# A nanobody loop against the strand edges of a putative amidophosphoribosyltransferase

This site asks a binder to deal with several kinds of chemistry at once. Short strands offer backbone groups for hydrogen bonding, while aromatic and aliphatic side chains lie among carboxylates and lysines that are costly to strip of water. The target is a putative amidophosphoribosyltransferase from Lewinellaceae, possibly just one domain of it. All structures and binding effects described here are computed with a model, and none is measured.

Target sequence: MEVKIACPKCDWEPDGHKHWICDNCSTVFDTFETTGICPSCKKQFKDTECISCTKLSPHLDWYRNLDDWLMEQLAKIRERILADTE

Starting nanobody: QWQLVESGGGLVQAGGSLRLSCTASGFTFELLNMGWYRQTAGNEREWVALIDSDGNTDYADSVKGRFTISRDNAKNTVYLQMNSLKPEDTAVYYCTANRGSGDSVRPVYWGQGTPVTVSS

In silico complex, binder last:
């Protein structure tokens, strides 16, 4: 299972281009490359507007399967530890 | 569906003037921050000027005193008056728009670009 980045409301997937602008310093950046942080002034943004549907969503909600991915990683760690114990 | 349409680019002699226009549709224009960027071949886009929804303006040092940004909310239009043009102002000029501020990061929306050539 992989973490997928997509708009929570319309499923648009970020394309790796710099679509977003910091309102503090006017830097244009890819907010999914920086996890919602302006690379110049380091302002952290809580919400991200989708360029496709123009709706605002919490930035964390864009990361699909994050909880499932974390549970999978923990399961792999548990199996590795248990396999080594006698 | 939103649209940004630039006009007013062309060929002009050094020392001359041009006025660029950009008309926006599909937005609540009076709430937009508007701006201009420019790009020369082989280089990144360079910020030129902005005008926020309250009418406050700011300019890149390279154009300050020569370029003036303004807006007409009744016509959904932003203007860039470019005076005392230099050959180094030669570029494709892009209109930009973005919605308000806060804890939200919002896209910059780009026009198609209008070429400006300043001959020496």
């Amino acid at each position: 299972m992989e973490v997928k980045i997509a708009c929570p409301k319309c499923d648009w997937e970020p394309d790796g281009h710099k679509h977003w602008i910091c309102d503090n310093c006017s830097t244009v950046f890819d907010t999914f490359e920086t996890t919602g942080i302006c690379p110049s002034c380091k302002k952290q943004f809580k919400d991200t507007e989708c360029i496709s549907c123009t709706k605002l969503s919490p930035h964390l909600d864009w990361y699909r399967n994050l909880d499932d991915w974390l549970m999978e990683q923990l399961a792999k760690i548990r199996e590795r530890i248990l396999a080594d114990t006698e | 569906q939103w649209q940004l349409v630039e006009s007013g680019g062309g060929l002009v002699q050094a020392g001359g003037s041009l006025r660029l226009s950009c008309t926006a549709s599909g937005f609540t224009f009076e709430l937009l921050n508007m701006g201009w960027y420019r790009q020369t071949a082989g280089n990144e886009r360079e910020w030129v000027a902005l005008i926020d929804s309250d009418g406050n303006t700011d300019y890149a040092d390279s154009v300050k005193g020569r370029f003036t940004i303004s807006r007409d909310n009744a016509k959904n239009t932003v203007y860039l008056q470019m005076n005392s043009l230099k050959p180094e102002d030669t570029a494709v000029y892009y209109c930009t728009a973005n919605r308000g501020s806060g804890d939200s990061v919002r896209p910059v929306y780009w026009g198609q670009g209008t070429p400006v050539t300043v001959s020496s």

Numbering runs sequentially along each chain and follows no antibody scheme. The starting nanobody engages through CDR3, whose backbone pairs with target H19 and I21 on one side and target K46, D47 and E49 on the other. Each variant is made from the running best and compared with it.

## CDR3 and the strands that flank it

The first mutation is N98->Y, at a CDR3 asparagine that rests against target I21. The variant is more likely to bind, by the model, and becomes the running best. The tyrosine keeps target I21 and reaches target D23. The framework also engages: binder Y37 and W110 meet target V28, and binder E44 forms a salt bridge with target K18, although binder Y109 loses its hydrogen bond to target E49. The broad ring may settle the nanobody in an orientation that brings its framework closer.

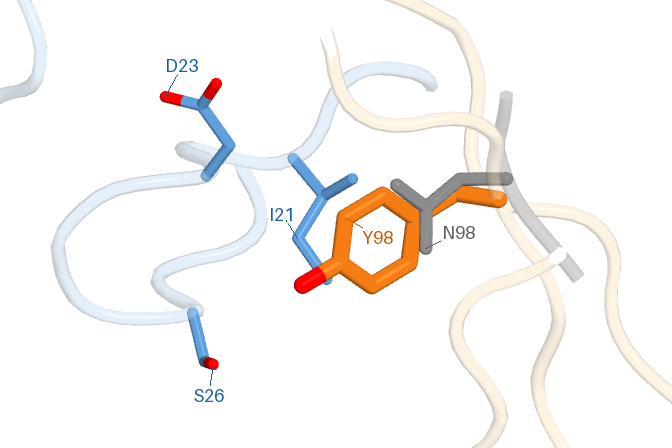
N98->Y beside target I21, D23 and S26, with the old side chain in gray, the new one in orange and target residues in blue. Each close-up shows one of several predicted models, with close polar atoms joined by dashes; a bond that most other predictions lack is treated as absent in the text.

Further along CDR3, S104->Y replaces a serine lying against target L56. This is predicted to be deleterious. The ring touches target D47 as well as L56, but its neighbours rearrange: binder G102 loses a hydrogen bond to target K43, and binder R106 switches its salt bridge from target E49 to D23. The loop seems to distort to make room.

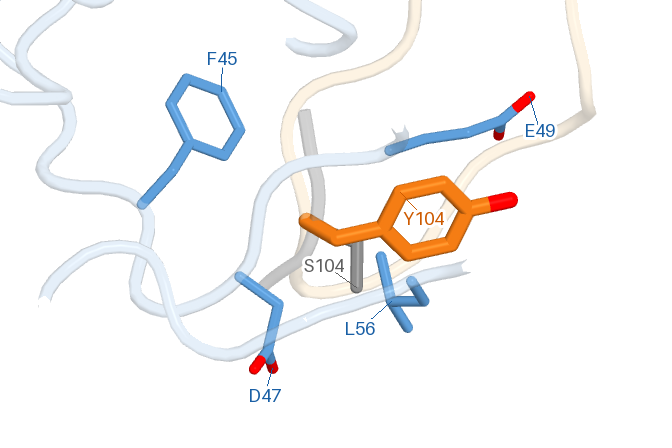
S104->Y among target F45, D47, E49 and L56.

L50->H/Y98->K/R106->E alters a CDR2 leucine that grazes target S26, the tyrosine on target I21 and D23, and an arginine that pairs its backbone with target I21 and its charge with target E49. The variant comes out far behind in the prediction, and the model cannot place it reliably. Losing the ring or putting an acid beside target E49 could each contribute, but the effects cannot be separated.

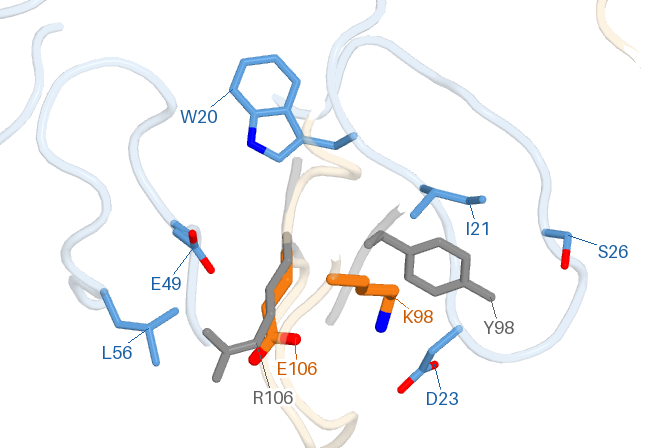
R106->E and Y98->K, with target W20, I21, D23 and E49.

In S101->F/G102->N/Y109->L, the serine and glycine make backbone hydrogen bonds to target D23 and K43 respectively, while the tyrosine only brushes target E49 and T54. The model finds this variant less likely to bind. Both hydrogen bonds give way to glancing contacts, and the leucine finds no lasting partner, so polar interactions appear to be lost with little in return.

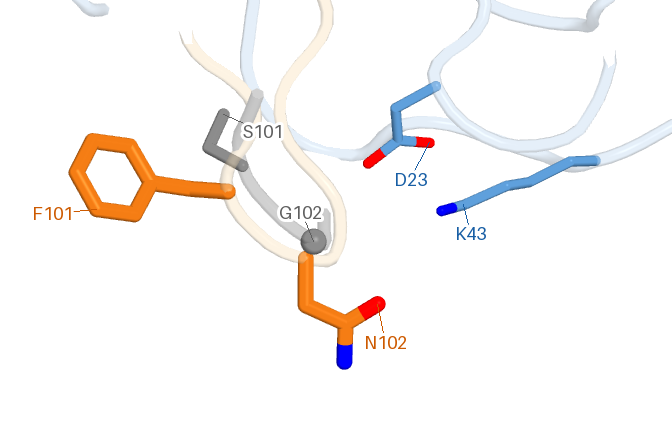
G102->N and S101->F near target D23 and K43.

## The middle of the loop

S104->R puts a long, charged side chain in place of the serine on target L56. The prediction is strongly deleterious, with no dependable structure for the complex. Taken with the tyrosine result, this suggests that the position has little room.

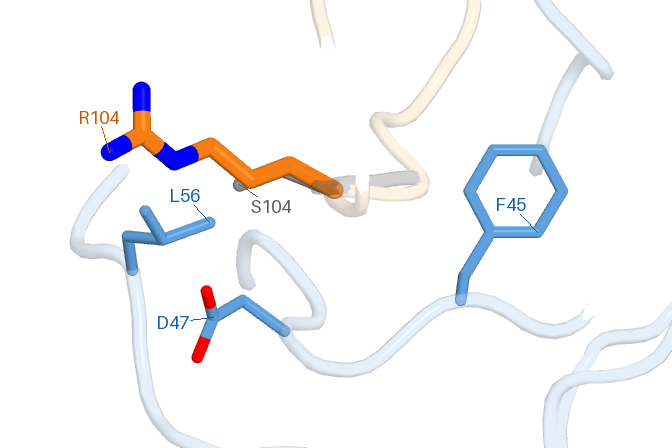
S104->R with target F45, D47 and L56.

Next door, V105->F enlarges a valine that nestles among target W20, F29, T31, F45 and T48 while its backbone pairs with target D47 and E49. By the model, binding becomes far less likely, and no convincing pose emerges. The valine probably fills this pocket already, so a ring could not enter without prying the paired backbones apart.

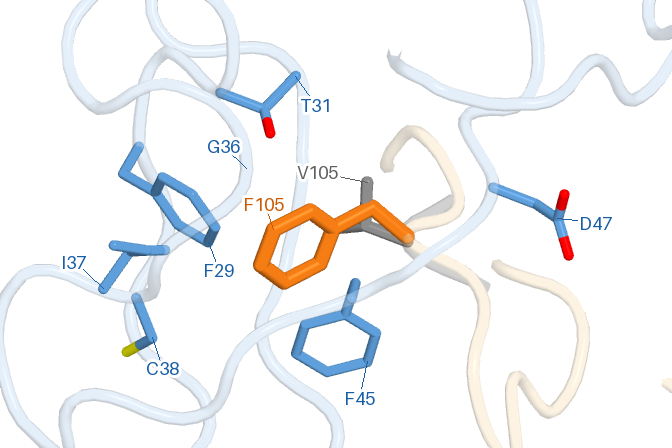
V105->F amid target F29, T31, F45 and D47.

L50->F/D103->Q/R106->G changes the leucine near target S26, the arginine on target E49, and an aspartate that salt-bridges target K46 and pairs with the backbone of target K46 and D47. It comes out behind in the prediction. The backbone bonds survive, but the salt bridges at both CDR3 positions go, as do the framework contacts of binder E44 and W110. Glycine may loosen the loop, though no single mutation can be blamed.

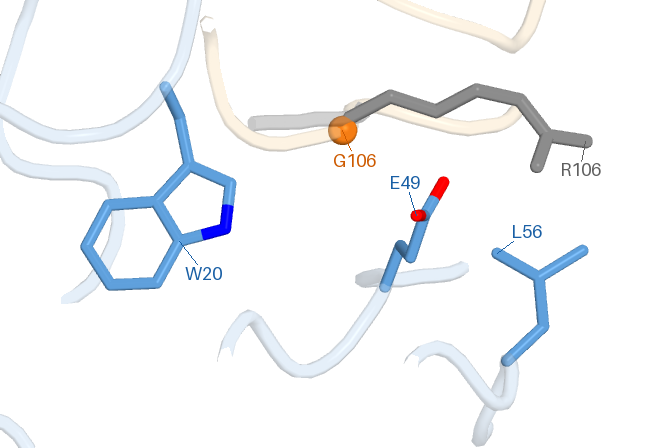
R106->G beside target W20, E49 and L56.

## The charged rim

Y98->D exchanges the ring on target I21 and D23 for a short acid, and is predicted to be deleterious. The aspartate still touches target I21 but no longer target D23. It offers less surface, and the two carboxylates may repel each other.

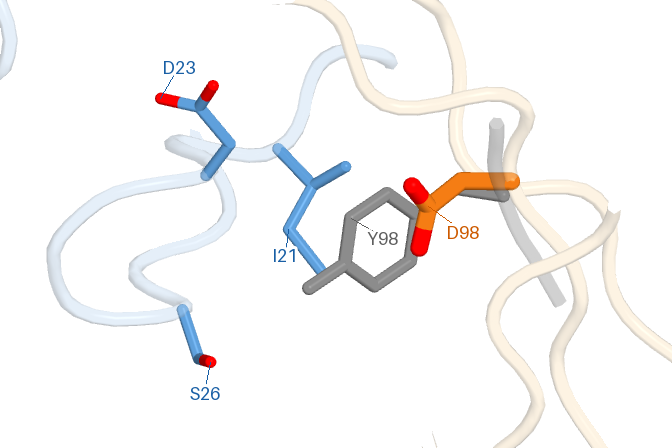
Y98->D next to target I21, D23 and S26.

R99->T/D103->W/R106->Y replaces both arginines that salt-bridge target E49, along with the aspartate on target K46. This variant is less likely to bind, by the model. The tryptophan lies against target K43 and K46 and the tyrosine against target E49 and L56, while the threonine makes no stable contact. The added packing may not make up for leaving target E49 without either arginine.

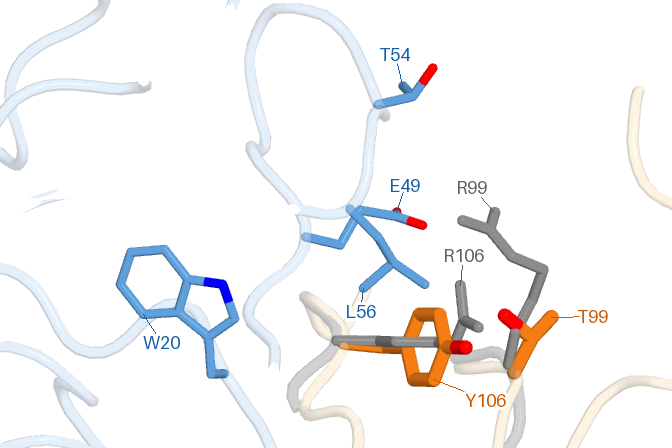
R106->Y and R99->T, with target W20, E49, T54 and L56.

G102->R adds a side chain to the glycine whose backbone bonds to target K43. The prediction puts it behind. That bond persists and binder S104 gains contact with target D47, but the salt bridge from binder E44 to target K18 is lost. A positive charge near target K43 may be unwelcome, although the local contacts give no clear explanation.

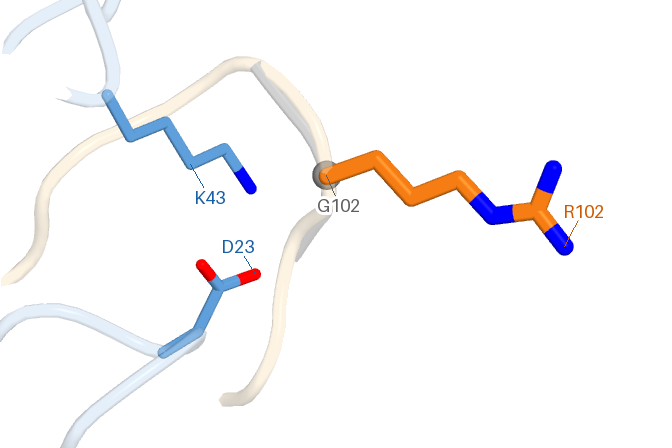
G102->R near target D23 and K43.

## The paired backbone and its side chains

P107->V replaces a proline that sits against target W20, E49 and I51. It is predicted to be beneficial and joins Y98 in the running best. The valine keeps the same packing partners and adds a backbone hydrogen bond to target E49. Proline has no amide hydrogen to donate, so the likely gain is more complete strand pairing with hydrophobic contact preserved.

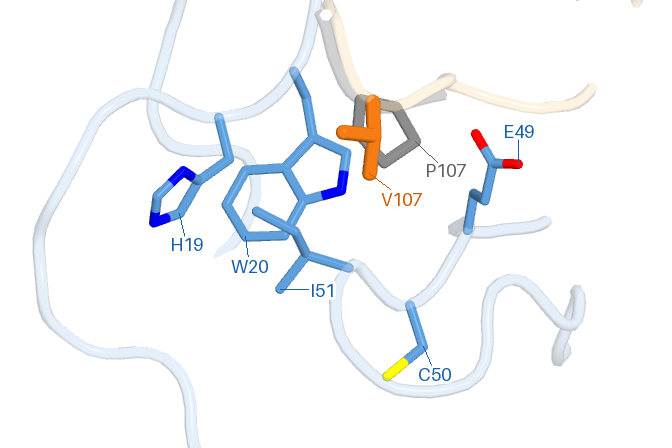
P107->V against target W20, E49 and I51.

R106->S shortens the arginine, which now lies along target E49 and L56, salt-bridges the former and pairs with the backbone of target I21. The predicted effect is neutral, and the arginine stays. Serine retains only the backbone bond. The side chain therefore looks dispensable here, perhaps because binder R99 still pairs with target E49.

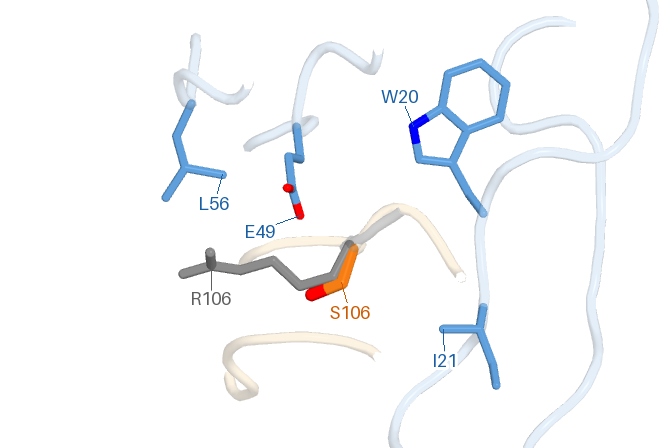
R106->S with target W20, I21, E49 and L56.

V108->M lengthens a valine that bonds to the backbone of target H19 and touches target I21 and V28. The variant falls far behind in the prediction. Methionine keeps the backbone bond and target I21 but loses target V28, and binder Y37 and W47 come away from target S26 and V28. Binder Y109 picks up target E49 and I51, which suggests that the longer side chain tilts the framework off its patch.

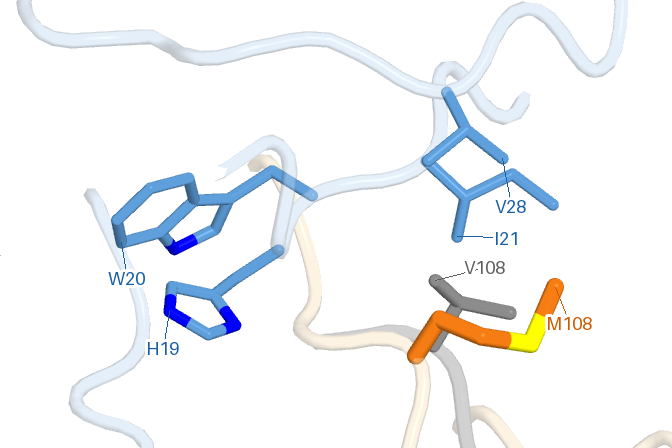
V108->M among target H19, W20, I21 and V28.

D103->S removes the charge that pairs with target K46, at a residue whose backbone bonds to target K46 and D47. The model finds binding about as likely as before, so the aspartate is kept. Serine preserves the backbone bonds and still leans on target K46, implying that the salt bridge adds little.

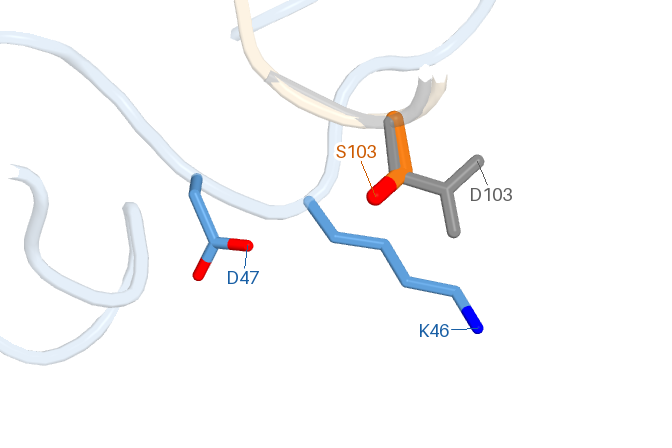
D103->S beside target K46 and D47.

With Y98->L, an aliphatic side chain takes the place of the ring on target I21 and D23. It is predicted to be strongly deleterious. Leucine holds only target I21, and binder Y37 and W47 again lose target S26 and V28. Hydrophobicity alone seems insufficient; the tyrosine's reach and flat shape may be what support this pose.

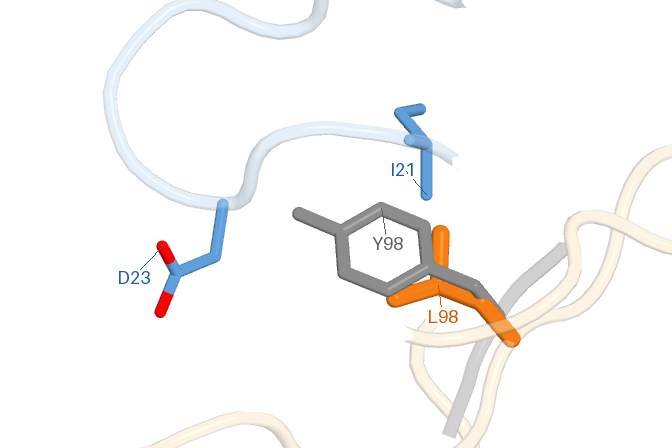
Y98->L with target I21 and D23.

R99->K/V105->R/V107->M changes an arginine paired with target E49, the valine in the aromatic pocket, and the valine on target W20, E49 and I51. This variant is far less likely to bind, by the model, which settles on no trustworthy arrangement. A large, charged residue at the pocket position is the most plausible cause, though it is not tested alone.

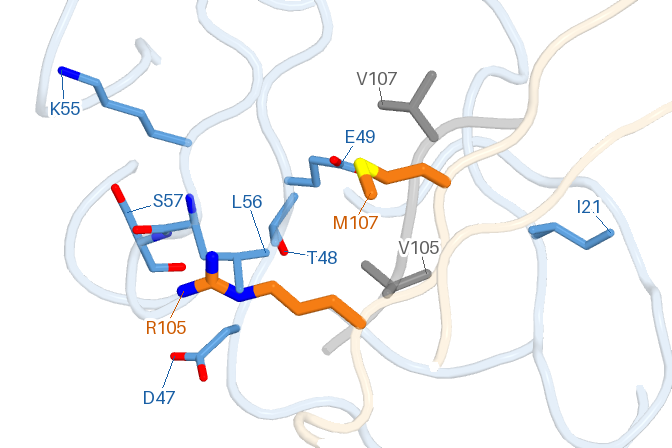
V105->R and V107->M laid onto the earlier design's pose, with target I21, D47, T48, E49 and L56.

## The CDR3 turn and the adjoining strand

S104->Y now appears in the V107 background, where the serine touches target D47 and L56. It comes out far behind in the prediction. The ring adds contact with target E49, but binder D103 loses its backbone bond and packing with target K46, and binder R106 shifts toward target D23. Again, bulk here appears to displace the neighbouring residues.

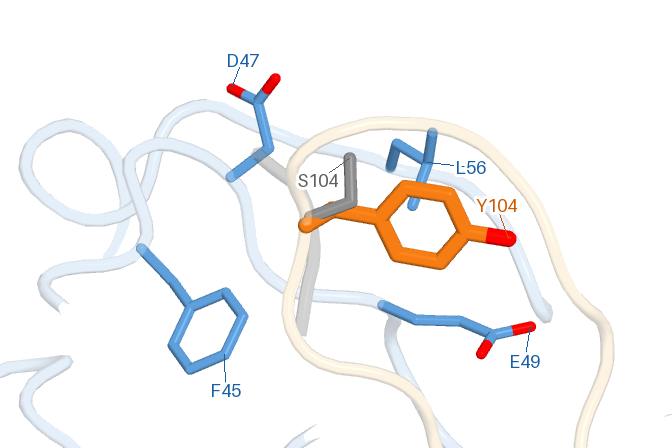
S104->Y beside target F45, D47, E49 and L56.

G100->P/G102->D/S104->G alters a glycine with no regular target partner, a glycine whose backbone bonds to target D23 and K43, and the serine on target D47 and L56. The combination comes out ahead in the prediction and becomes the running best. The proline has no lasting contact, and the aspartate and new glycine only skim the target, but binder R99 gains a hydrogen bond to the backbone of target T54. Since direct contacts at the mutated positions diminish, the benefit may lie in loop shape, with proline restricting one part and glycine easing another. No one mutation can take the credit.

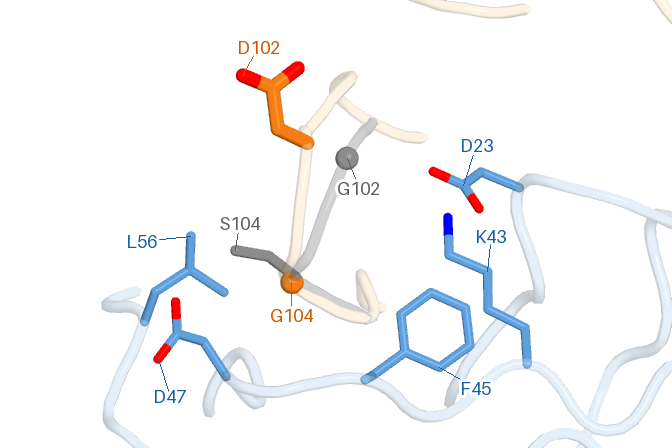
S104->G and G102->D, with target D23, K43, F45, D47 and L56.

V107->P restores proline where valine touches target W20, E49 and I51 and makes a backbone hydrogen bond to target E49. The model rates the reversal strongly deleterious. The packing remains, but that bond disappears, along with the one from binder R99 to target T54. This supports the inference that position 107 needs a free backbone NH.

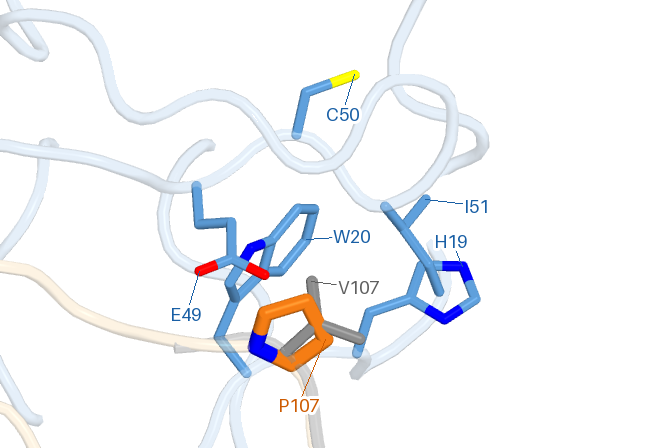
V107->P against target W20, E49 and I51.

## The whole interface

The best design overall carries N98->Y/G100->P/G102->D/S104->G/P107->V. By the model it is far more likely to bind than the start, and its interface is predicted with confidence.

Final nanobody: QWQLVESGGGLVQAGGSLRLSCTASGFTFELLNMGWYRQTAGNEREWVALIDSDGNTDYADSVKGRFTISRDNAKNTVYLQMNSLKPEDTAVYYCTAYRPSDDGVRVVYWGQGTPVTVSS

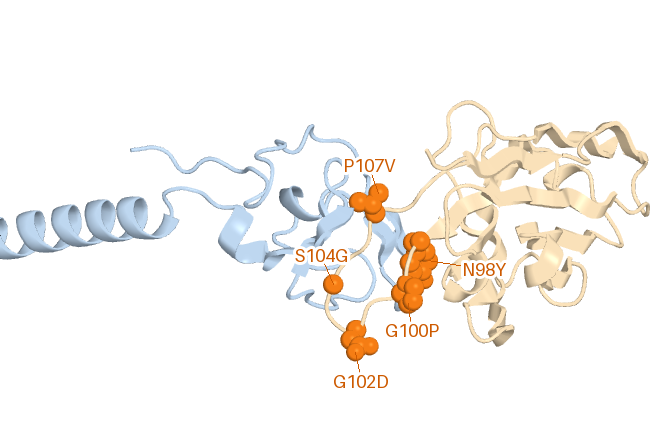
The final complex, with the target in pale blue, the binder in pale orange and side chains that differ from the start as orange spheres.

The predictions favor a CDR3 that pairs its backbone with the target through binder positions 103 and 105 to 108. Valine suits the hydrophobic positions: 105 in the pocket lined by target W20, F29 and F45, 107 on target W20 and I51 with its NH available, and 108 on target I21 and V28. Tyrosine is the preferred residue among those tried at binder 98, and framework Y37, W47 and W110 extend the interface over target S26 and V28.

Individual salt bridges seem to matter less, since binder 103 and 106 each accept serine, though keeping an arginine near target E49 looks prudent. The turn does best with a very small residue at binder 104, with glycine favored in the company of P100 and D102. The predictions argue against bulk at 104 or 105, proline at 107, methionine at 108, arginine at 102, and giving up the ring at 98.